# A nanobody against a bacterial addiction module antidote protein

The target, a bacterial addiction module antidote protein: MNKKIHIKKSYRNLSKYEDYLIKKLKNKRYAAMYLQEALEDYQESGDTAVLLIAFRYVAKAQGGIAGLAKKTHLHEKTLYRTLSKNGNPRLDTLWRLFSALGFQLRVATA

The starting nanobody, numbered sequentially rather than by an antibody scheme: QVQLQESGGGLVQAGGSLRLSCAASGYISSTLITGWYRQAPGKEREFVAAIFGRRITFYADSVKGRFTISRDNAKNTVYLQMNSLKPEDTAVYYCAANDVSEGLAEYWGQGTQVTVSS

Every structure here is a computed model, and every binding outcome a prediction rather than a measurement.

## The CDR2 and CDR3 loops

With p.Ile56Leu, predicted binding improves. Binder Ile56, in CDR2, lies against target Tyr34, Glu37, Ala38 and Asp41. Leucine keeps all but Asp41, while binder Val100 picks up target Ile53. Moving the side-chain branch one carbon outward may suit this helical surface, perhaps by drawing hydrocarbon away from the aspartate's charge. Leu56 is carried forward.

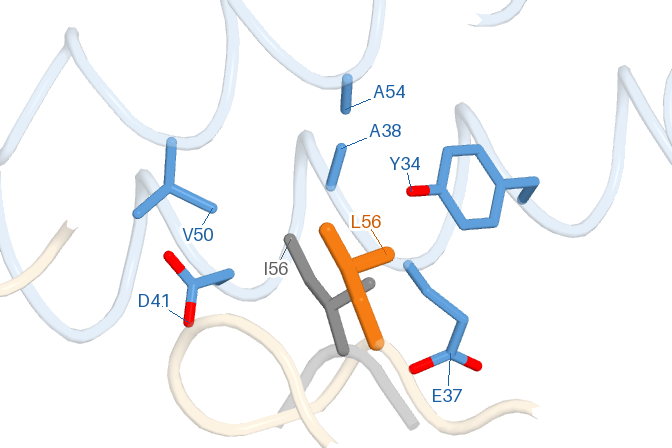
The p.Ile56Leu change near target Tyr34, Glu37, Ala38 and Asp41, with the old side chain gray, the new one orange and target residues blue. Dashes in these pictures mark polar contacts in a single prediction; the discussion ignores those that don't recur across predictions.

The mutant p.Arg54Asn/p.Ser101Gly/p.Glu106Gln makes modelled binding stronger. In CDR2, Asn54 retains the arginine's backbone hydrogen bond to target Asp41. In CDR3, Ser101 rests on target Lys85, whereas glycine only grazes that residue and Ile53, and position 106 moves from target Ser10 and Asn13 to Leu14. A neutral amide may be easier than a carboxylate to place beside leucine, but the contributions cannot be separated. All three changes are kept.

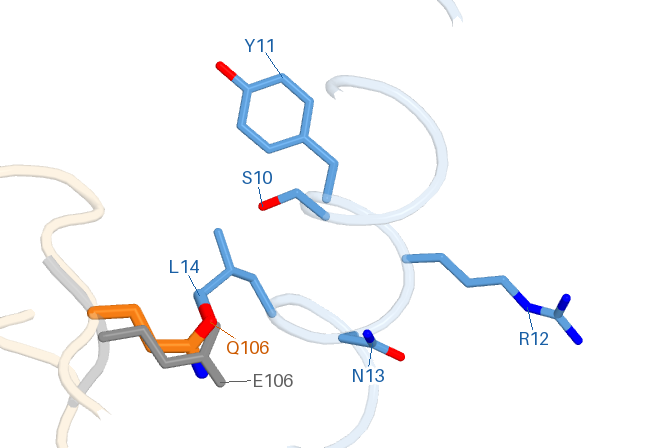
The p.Glu106Gln change beside the target stretch from Ser10 to Leu14.

With p.Arg55His/p.Val100Ile, affinity is expected to decrease sharply. Binder Arg55, in CDR2, forms salt bridges with target Glu37, Glu40 and Glu44. Histidine stays in touch with target Asp41 and hydrogen-bonds to Glu44, but the bridges disappear. In CDR3, Ile100 keeps target Ile53 and adds Tyr57 and a backbone hydrogen bond to Arg56. The likelier culprit is therefore the short, mostly neutral histidine facing an acidic patch. Neither change is retained.

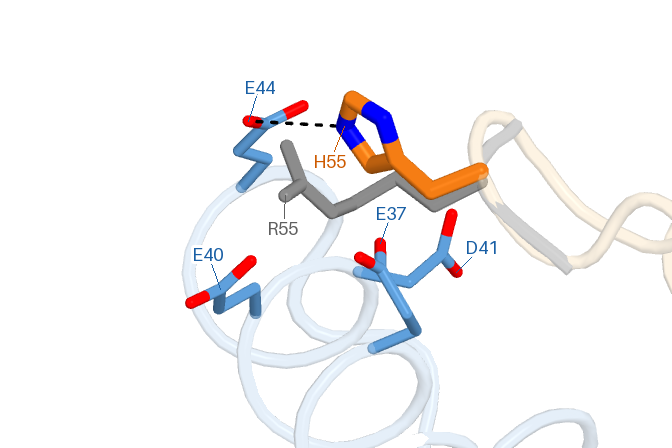
The p.Arg55His change among target Glu37, Glu40, Asp41 and Glu44.

## CDR2 against the target's helices

For p.Ser30Ala/p.Gly53Ser/p.Phe58Asp, the prediction is greatly reduced binding. The mutant cannot be placed reliably on the target, so only the old contacts are available. Binder Ser30 hydrogen-bonds to target Asp47, Gly53 skims target Asp41 and Val50, and Phe58 sits among target Tyr17, Tyr20, Leu21, Lys24 and Tyr30. A carboxylate in that largely aromatic patch is plausibly costly, although losing the hydroxyl at 30 or crowding 53 could contribute. All three changes are dropped.

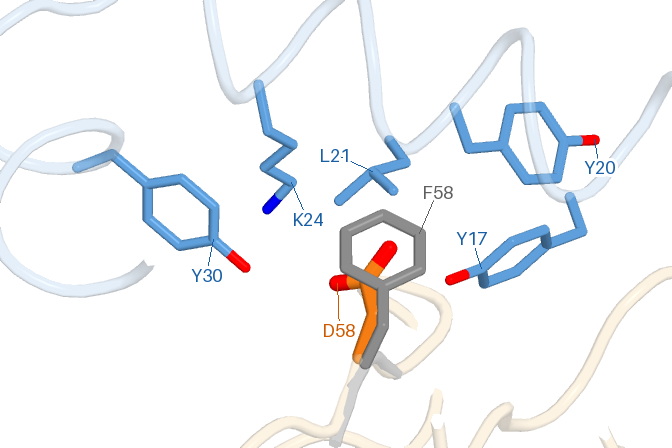
The p.Phe58Asp change, laid onto the earlier design's pose, with target Tyr17, Tyr20, Leu21, Lys24 and Tyr30.

The p.Leu56Phe mutant is predicted to be a much worse binder than the best design so far. The ring meets the same target residues as leucine: Tyr34, Glu37 and Ala38. The losses appear nearby, where binder Arg55 gives up its backbone hydrogen bond to target Asp41 and binder Phe58 leaves target Lys24 and Tyr30. The extra bulk seems to be accommodated at the neighbours' expense, and leucine stays.

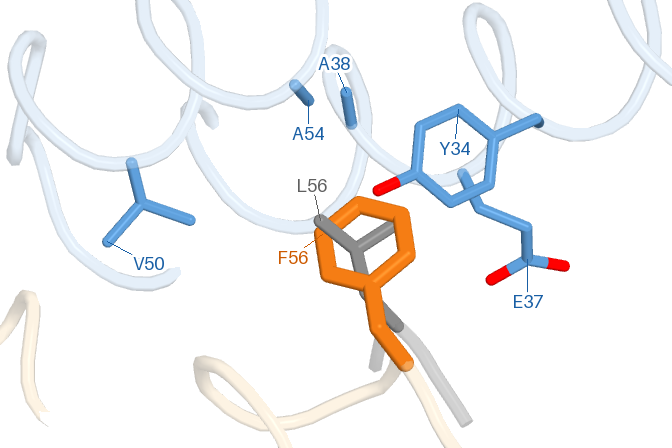
The p.Leu56Phe change against target Tyr34, Glu37 and Ala38.

With p.Phe58Tyr/p.Val100Tyr, computed binding suffers badly. Binder Tyr58 holds on to target Tyr20 and Lys24 but loses Tyr17, Leu21 and Tyr30. Binder Tyr100 reaches beyond target Ile53 to Arg56 and Tyr57, hydrogen-bonding to the arginine. The added hydroxyl may unseat the ring at 58, though the large residue at 100 could carry its own cost despite the new contacts. Both changes are discarded.

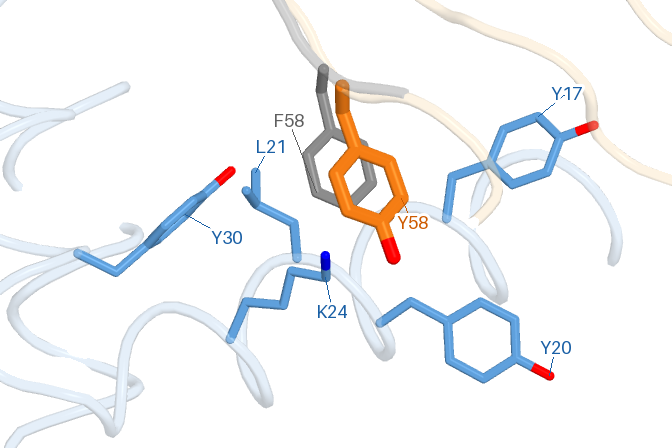
The p.Phe58Tyr change with target Tyr17, Tyr20, Leu21, Lys24 and Tyr30.

The pair p.Phe52Trp/p.Arg55Asn makes predicted binding far weaker. Binder Phe52 covers target Val50 and Ile53, and tryptophan extends that footprint to Ala54 and Tyr57. Binder Asn55, however, offers only a hydrogen bond to target Glu44 in place of the arginine's salt bridges and its hold on target Asp41. Binder Asn54 also bonds to that glutamate, but neutral amides probably cannot replace the charge pairing. Neither change goes forward.

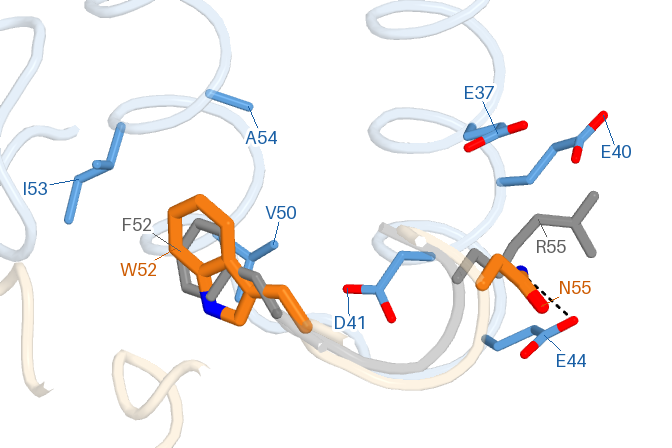
The p.Phe52Trp/p.Arg55Asn changes near target Glu37, Glu40, Glu44, Val50 and Ile53.

With p.Gly53Ala/p.Asn54Gly, affinity is expected to stay about the same. The new methyl at 53 rests on target Val50, while Gly54 loses the backbone hydrogen bond to target Asp41 and merely brushes it. The nanobody shifts, and its framework gains hydrogen bonds involving backbone atoms, from Gly35 and Trp36 to target Tyr17 and from Tyr37 to target Ser15. Meanwhile binder Arg55 loses its backbone bond to target Asp41, and binder Phe58 leaves target Tyr20 and Lys24. Gains and losses appear to cancel, and the pair is not adopted.

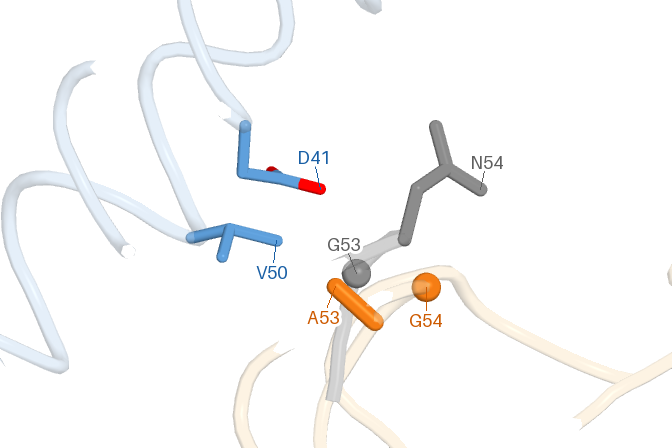
The p.Gly53Ala/p.Asn54Gly changes beside target Asp41 and Val50.

For p.Leu56Tyr, the prediction is a large loss of binding. No dependable arrangement of the complex emerges, so the tyrosine's contacts are unknown. Taken with the phenylalanine result, this suggests that the surface formed by target Tyr34, Glu37 and Ala38 accepts a medium aliphatic side chain much more readily than an aromatic ring. Leu56 remains.

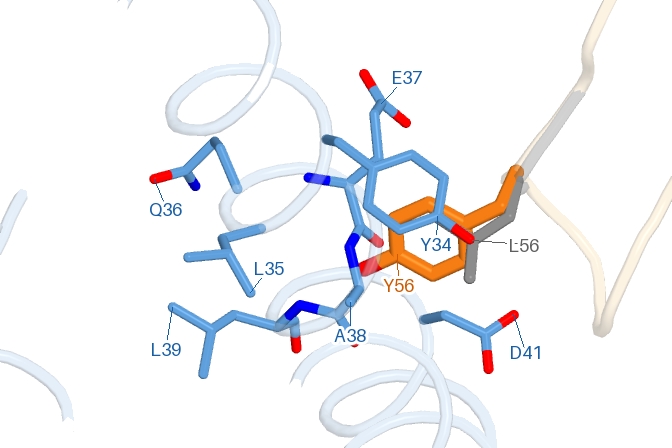
The p.Leu56Tyr change, laid onto the earlier design's pose, near target Tyr34, Glu37, Ala38 and Asp41.

## The aromatic patch and the acidic patch

The p.Ser30Asp/p.Thr31Leu/p.Phe58Tyr mutant is modelled as a worse binder than the best design so far. In CDR1, Asp30 replaces a hydrogen bond to target Asp47 with a close approach of like charges, while Leu31 keeps target Ile53 and adds Ala49 and Lys85. Binder Tyr58 this time retains target Tyr17 and Leu21 and bonds to the Tyr17 backbone, and binder Tyr59 gains a backbone hydrogen bond to target Lys24. Repulsion at 30 and narrower packing at 58 are both plausible causes. None of the changes is kept.

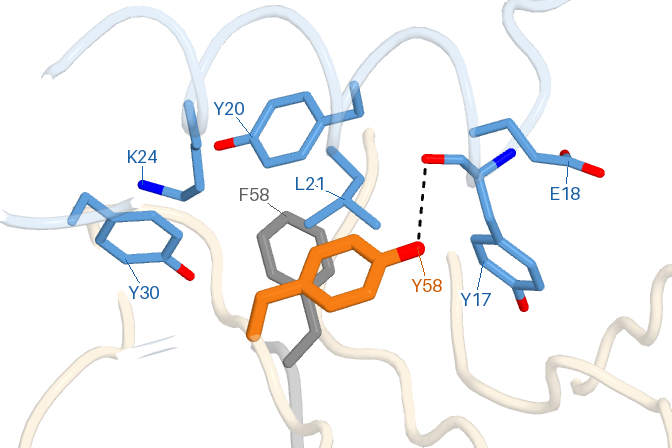
The p.Phe58Tyr change among target Tyr17, Glu18, Tyr20, Leu21, Lys24 and Tyr30.

With p.Phe58Leu/p.Leu104Arg, predicted binding improves. Binder Leu58 gives up target Tyr30 but keeps Tyr17, Tyr20, Leu21 and Lys24. In CDR3, Leu104 only skims target Tyr11 and Leu14, and arginine finds no lasting partner. Elsewhere, binder Ala60 settles on target Tyr20 and binder Val100 on target Leu14. A smaller, still nonpolar residue at 58 may let the surfaces close up, although an effect of the arginine cannot be excluded. Both changes are carried forward.

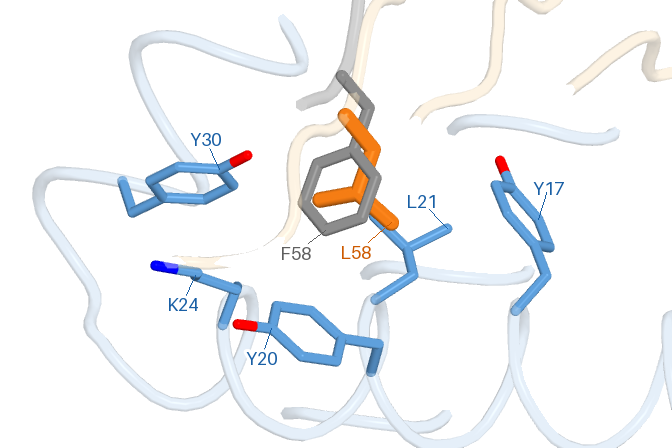
The p.Phe58Leu change against target Tyr17, Tyr20, Leu21, Lys24 and Tyr30.

On its own, p.Arg55Asn makes computed binding far weaker. The salt bridges to target Glu37, Glu40 and Glu44 vanish, leaving a glancing contact with Glu37, and the nanobody shifts. Binder Phe52 trades target Val50 for Tyr17 and Leu21, Thr31 leaves target Lys85, and Ala50 leaves target Tyr17. A new salt bridge from the binder's own Glu44 to target Arg12 does not compensate. This isolated change is the clearest evidence that Arg55 anchors the loop, and the arginine stays.

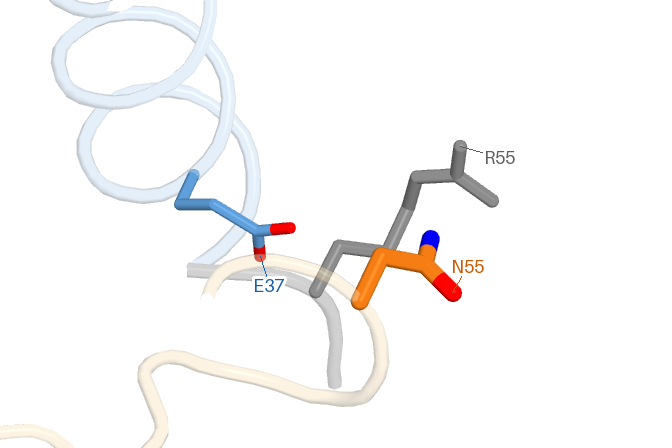
The p.Arg55Asn change near target Glu37, with the old binder laid onto the new pose.

## CDR3 beside target Ser10 and Leu14

With p.Asn98Gln, affinity is expected to stay put. Either amide lies against target Leu14, so the extra methylene brings no new partner. Binder Ala60 loses target Tyr20 and binder Val100 loses target Leu14 at little apparent cost, which suggests that those recently gained contacts are not decisive. Asn98 is retained.

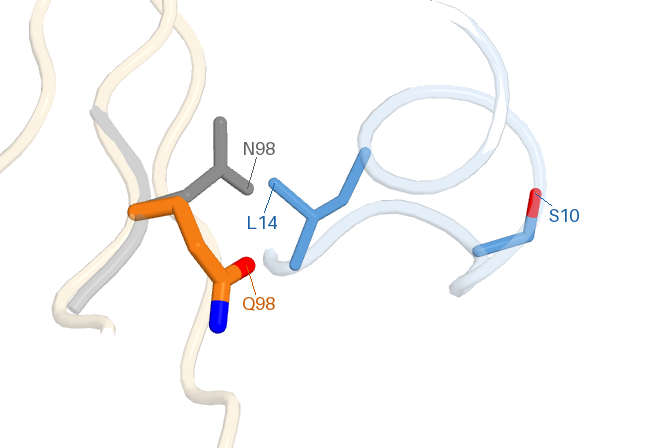
The p.Asn98Gln change beside target Ser10 and Leu14.

For p.Gln106Met, the prediction is essentially unchanged binding. Binder Gln106 now makes backbone-mediated hydrogen bonds with target His6 and Ser10, whereas methionine simply lies on Ser10 and Leu14. Binder Glu44 gains a salt bridge to target Lys16, and Arg104 meets target Tyr11 and Leu14. Against that, binder Thr31 loses target Lys85, and Val100 loses target Leu14 and its backbone bond to target Arg56. It looks like an even trade, and glutamine stays.

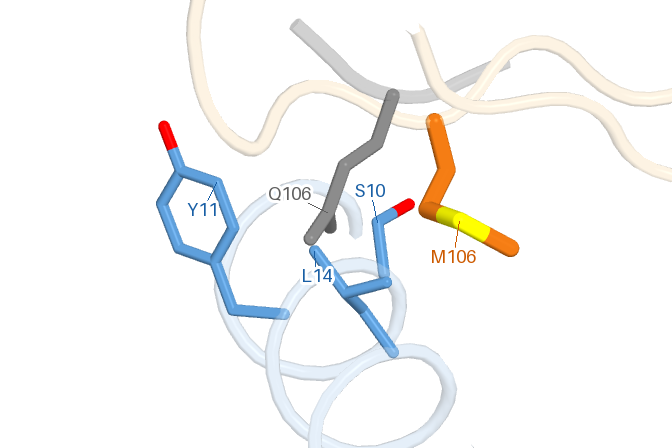
The p.Gln106Met change with target Ser10, Tyr11 and Leu14.

## CDR1 and CDR2 near the target's acidic residues

The p.Thr31Gln mutant is predicted to bind neither better nor worse than the best design so far. Binder Thr31 touches target Ile53 and Lys85, while glutamine turns to target Ala49 and Asp47, hydrogen-bonding to the latter. Binder Ser30 loses its own bond to that aspartate, so one donor seems just to replace another. New contacts from binder Ile33, Asp99 and Arg104 to target Tyr57, Lys85 and Leu14, respectively, bring no net gain. Thr31 is kept.

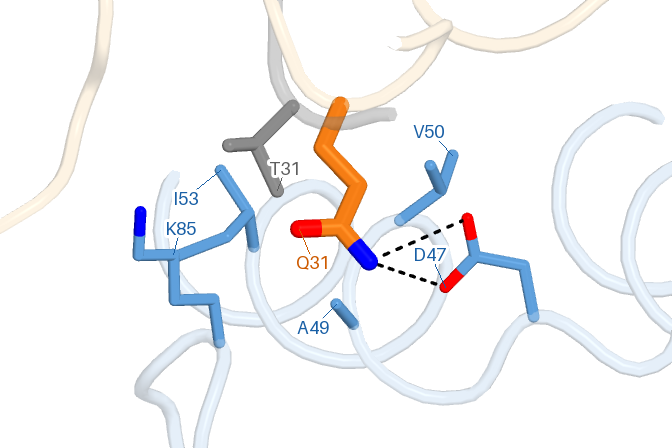
The p.Thr31Gln change near target Asp47, Ala49, Ile53 and Lys85.

With p.Ser30Gln, modelled binding is largely unaffected. Glutamine leans on target Asp47 without the serine's hydrogen bond, and binder Arg104 gains a salt bridge to target Glu18. Either the serine's bond is worth little or the new bridge offsets its loss. Ser30 remains.

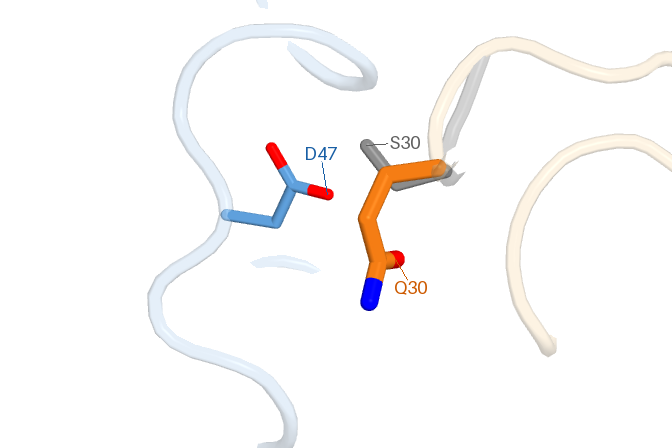
The p.Ser30Gln change beside target Asp47.

The change p.Gly53Arg makes predicted binding far weaker. Binder Gly53 sits just within reach of target Asp41 and Val50. With arginine the nanobody docks differently, and the new side chain hardly reaches target Glu37. Although the nearby acids might seem to invite a cation, there is probably room here for a methyl, as in the alanine mutant, but not for a long side chain. Glycine stays.

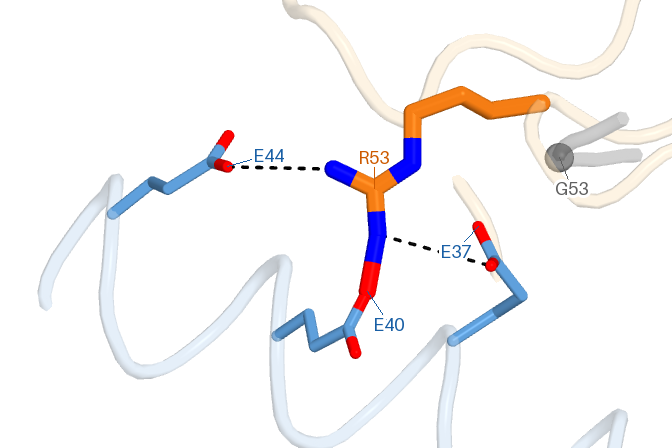
The p.Gly53Arg change near target Glu37, Glu40 and Glu44, with the old binder laid onto the new pose.

## The whole interface

The best design overall carries p.Arg54Asn/p.Ile56Leu/p.Phe58Leu/p.Ser101Gly/p.Leu104Arg/p.Glu106Gln. It is predicted to bind far better than the starting nanobody, and its interface is modelled with confidence.

Its sequence: QVQLQESGGGLVQAGGSLRLSCAASGYISSTLITGWYRQAPGKEREFVAAIFGNRLTLYADSVKGRFTISRDNAKNTVYLQMNSLKPEDTAVYYCAANDVGEGRAQYWGQGTQVTVSS

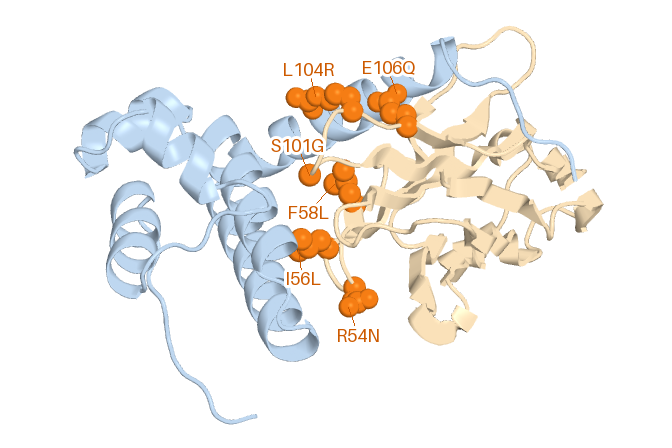
The whole final complex, with the target pale blue, the binder pale orange and the side chains that differ from the start as orange spheres.

The predictions favor a binder built around CDR2. Position 55 wants arginine, whose reach and charge suit target Glu37, Glu40 and Glu44. Position 56 does best with leucine against target Tyr34, Glu37 and Ala38. Position 58 appears to want a nonpolar side chain, leucine or phenylalanine, on the patch around target Tyr17, Tyr20 and Leu21, although it is never changed alone. Around these, binder Phe52 covers target Val50 and Ile53, framework Phe47 covers target Tyr17 and Tyr20, and framework Asp61 pairs with target Lys24.

CDR1 and CDR3 look more forgiving, accepting glutamine at 30, 31 or 98 and methionine at 106 with little predicted effect. The models argue against a short neutral residue at 55, an aromatic ring at 56 and a long side chain at 53. Less certainly, because the evidence comes from combined changes, they also disfavor a hydroxyl or carboxylate at 58 and an acid at 30 facing target Asp47.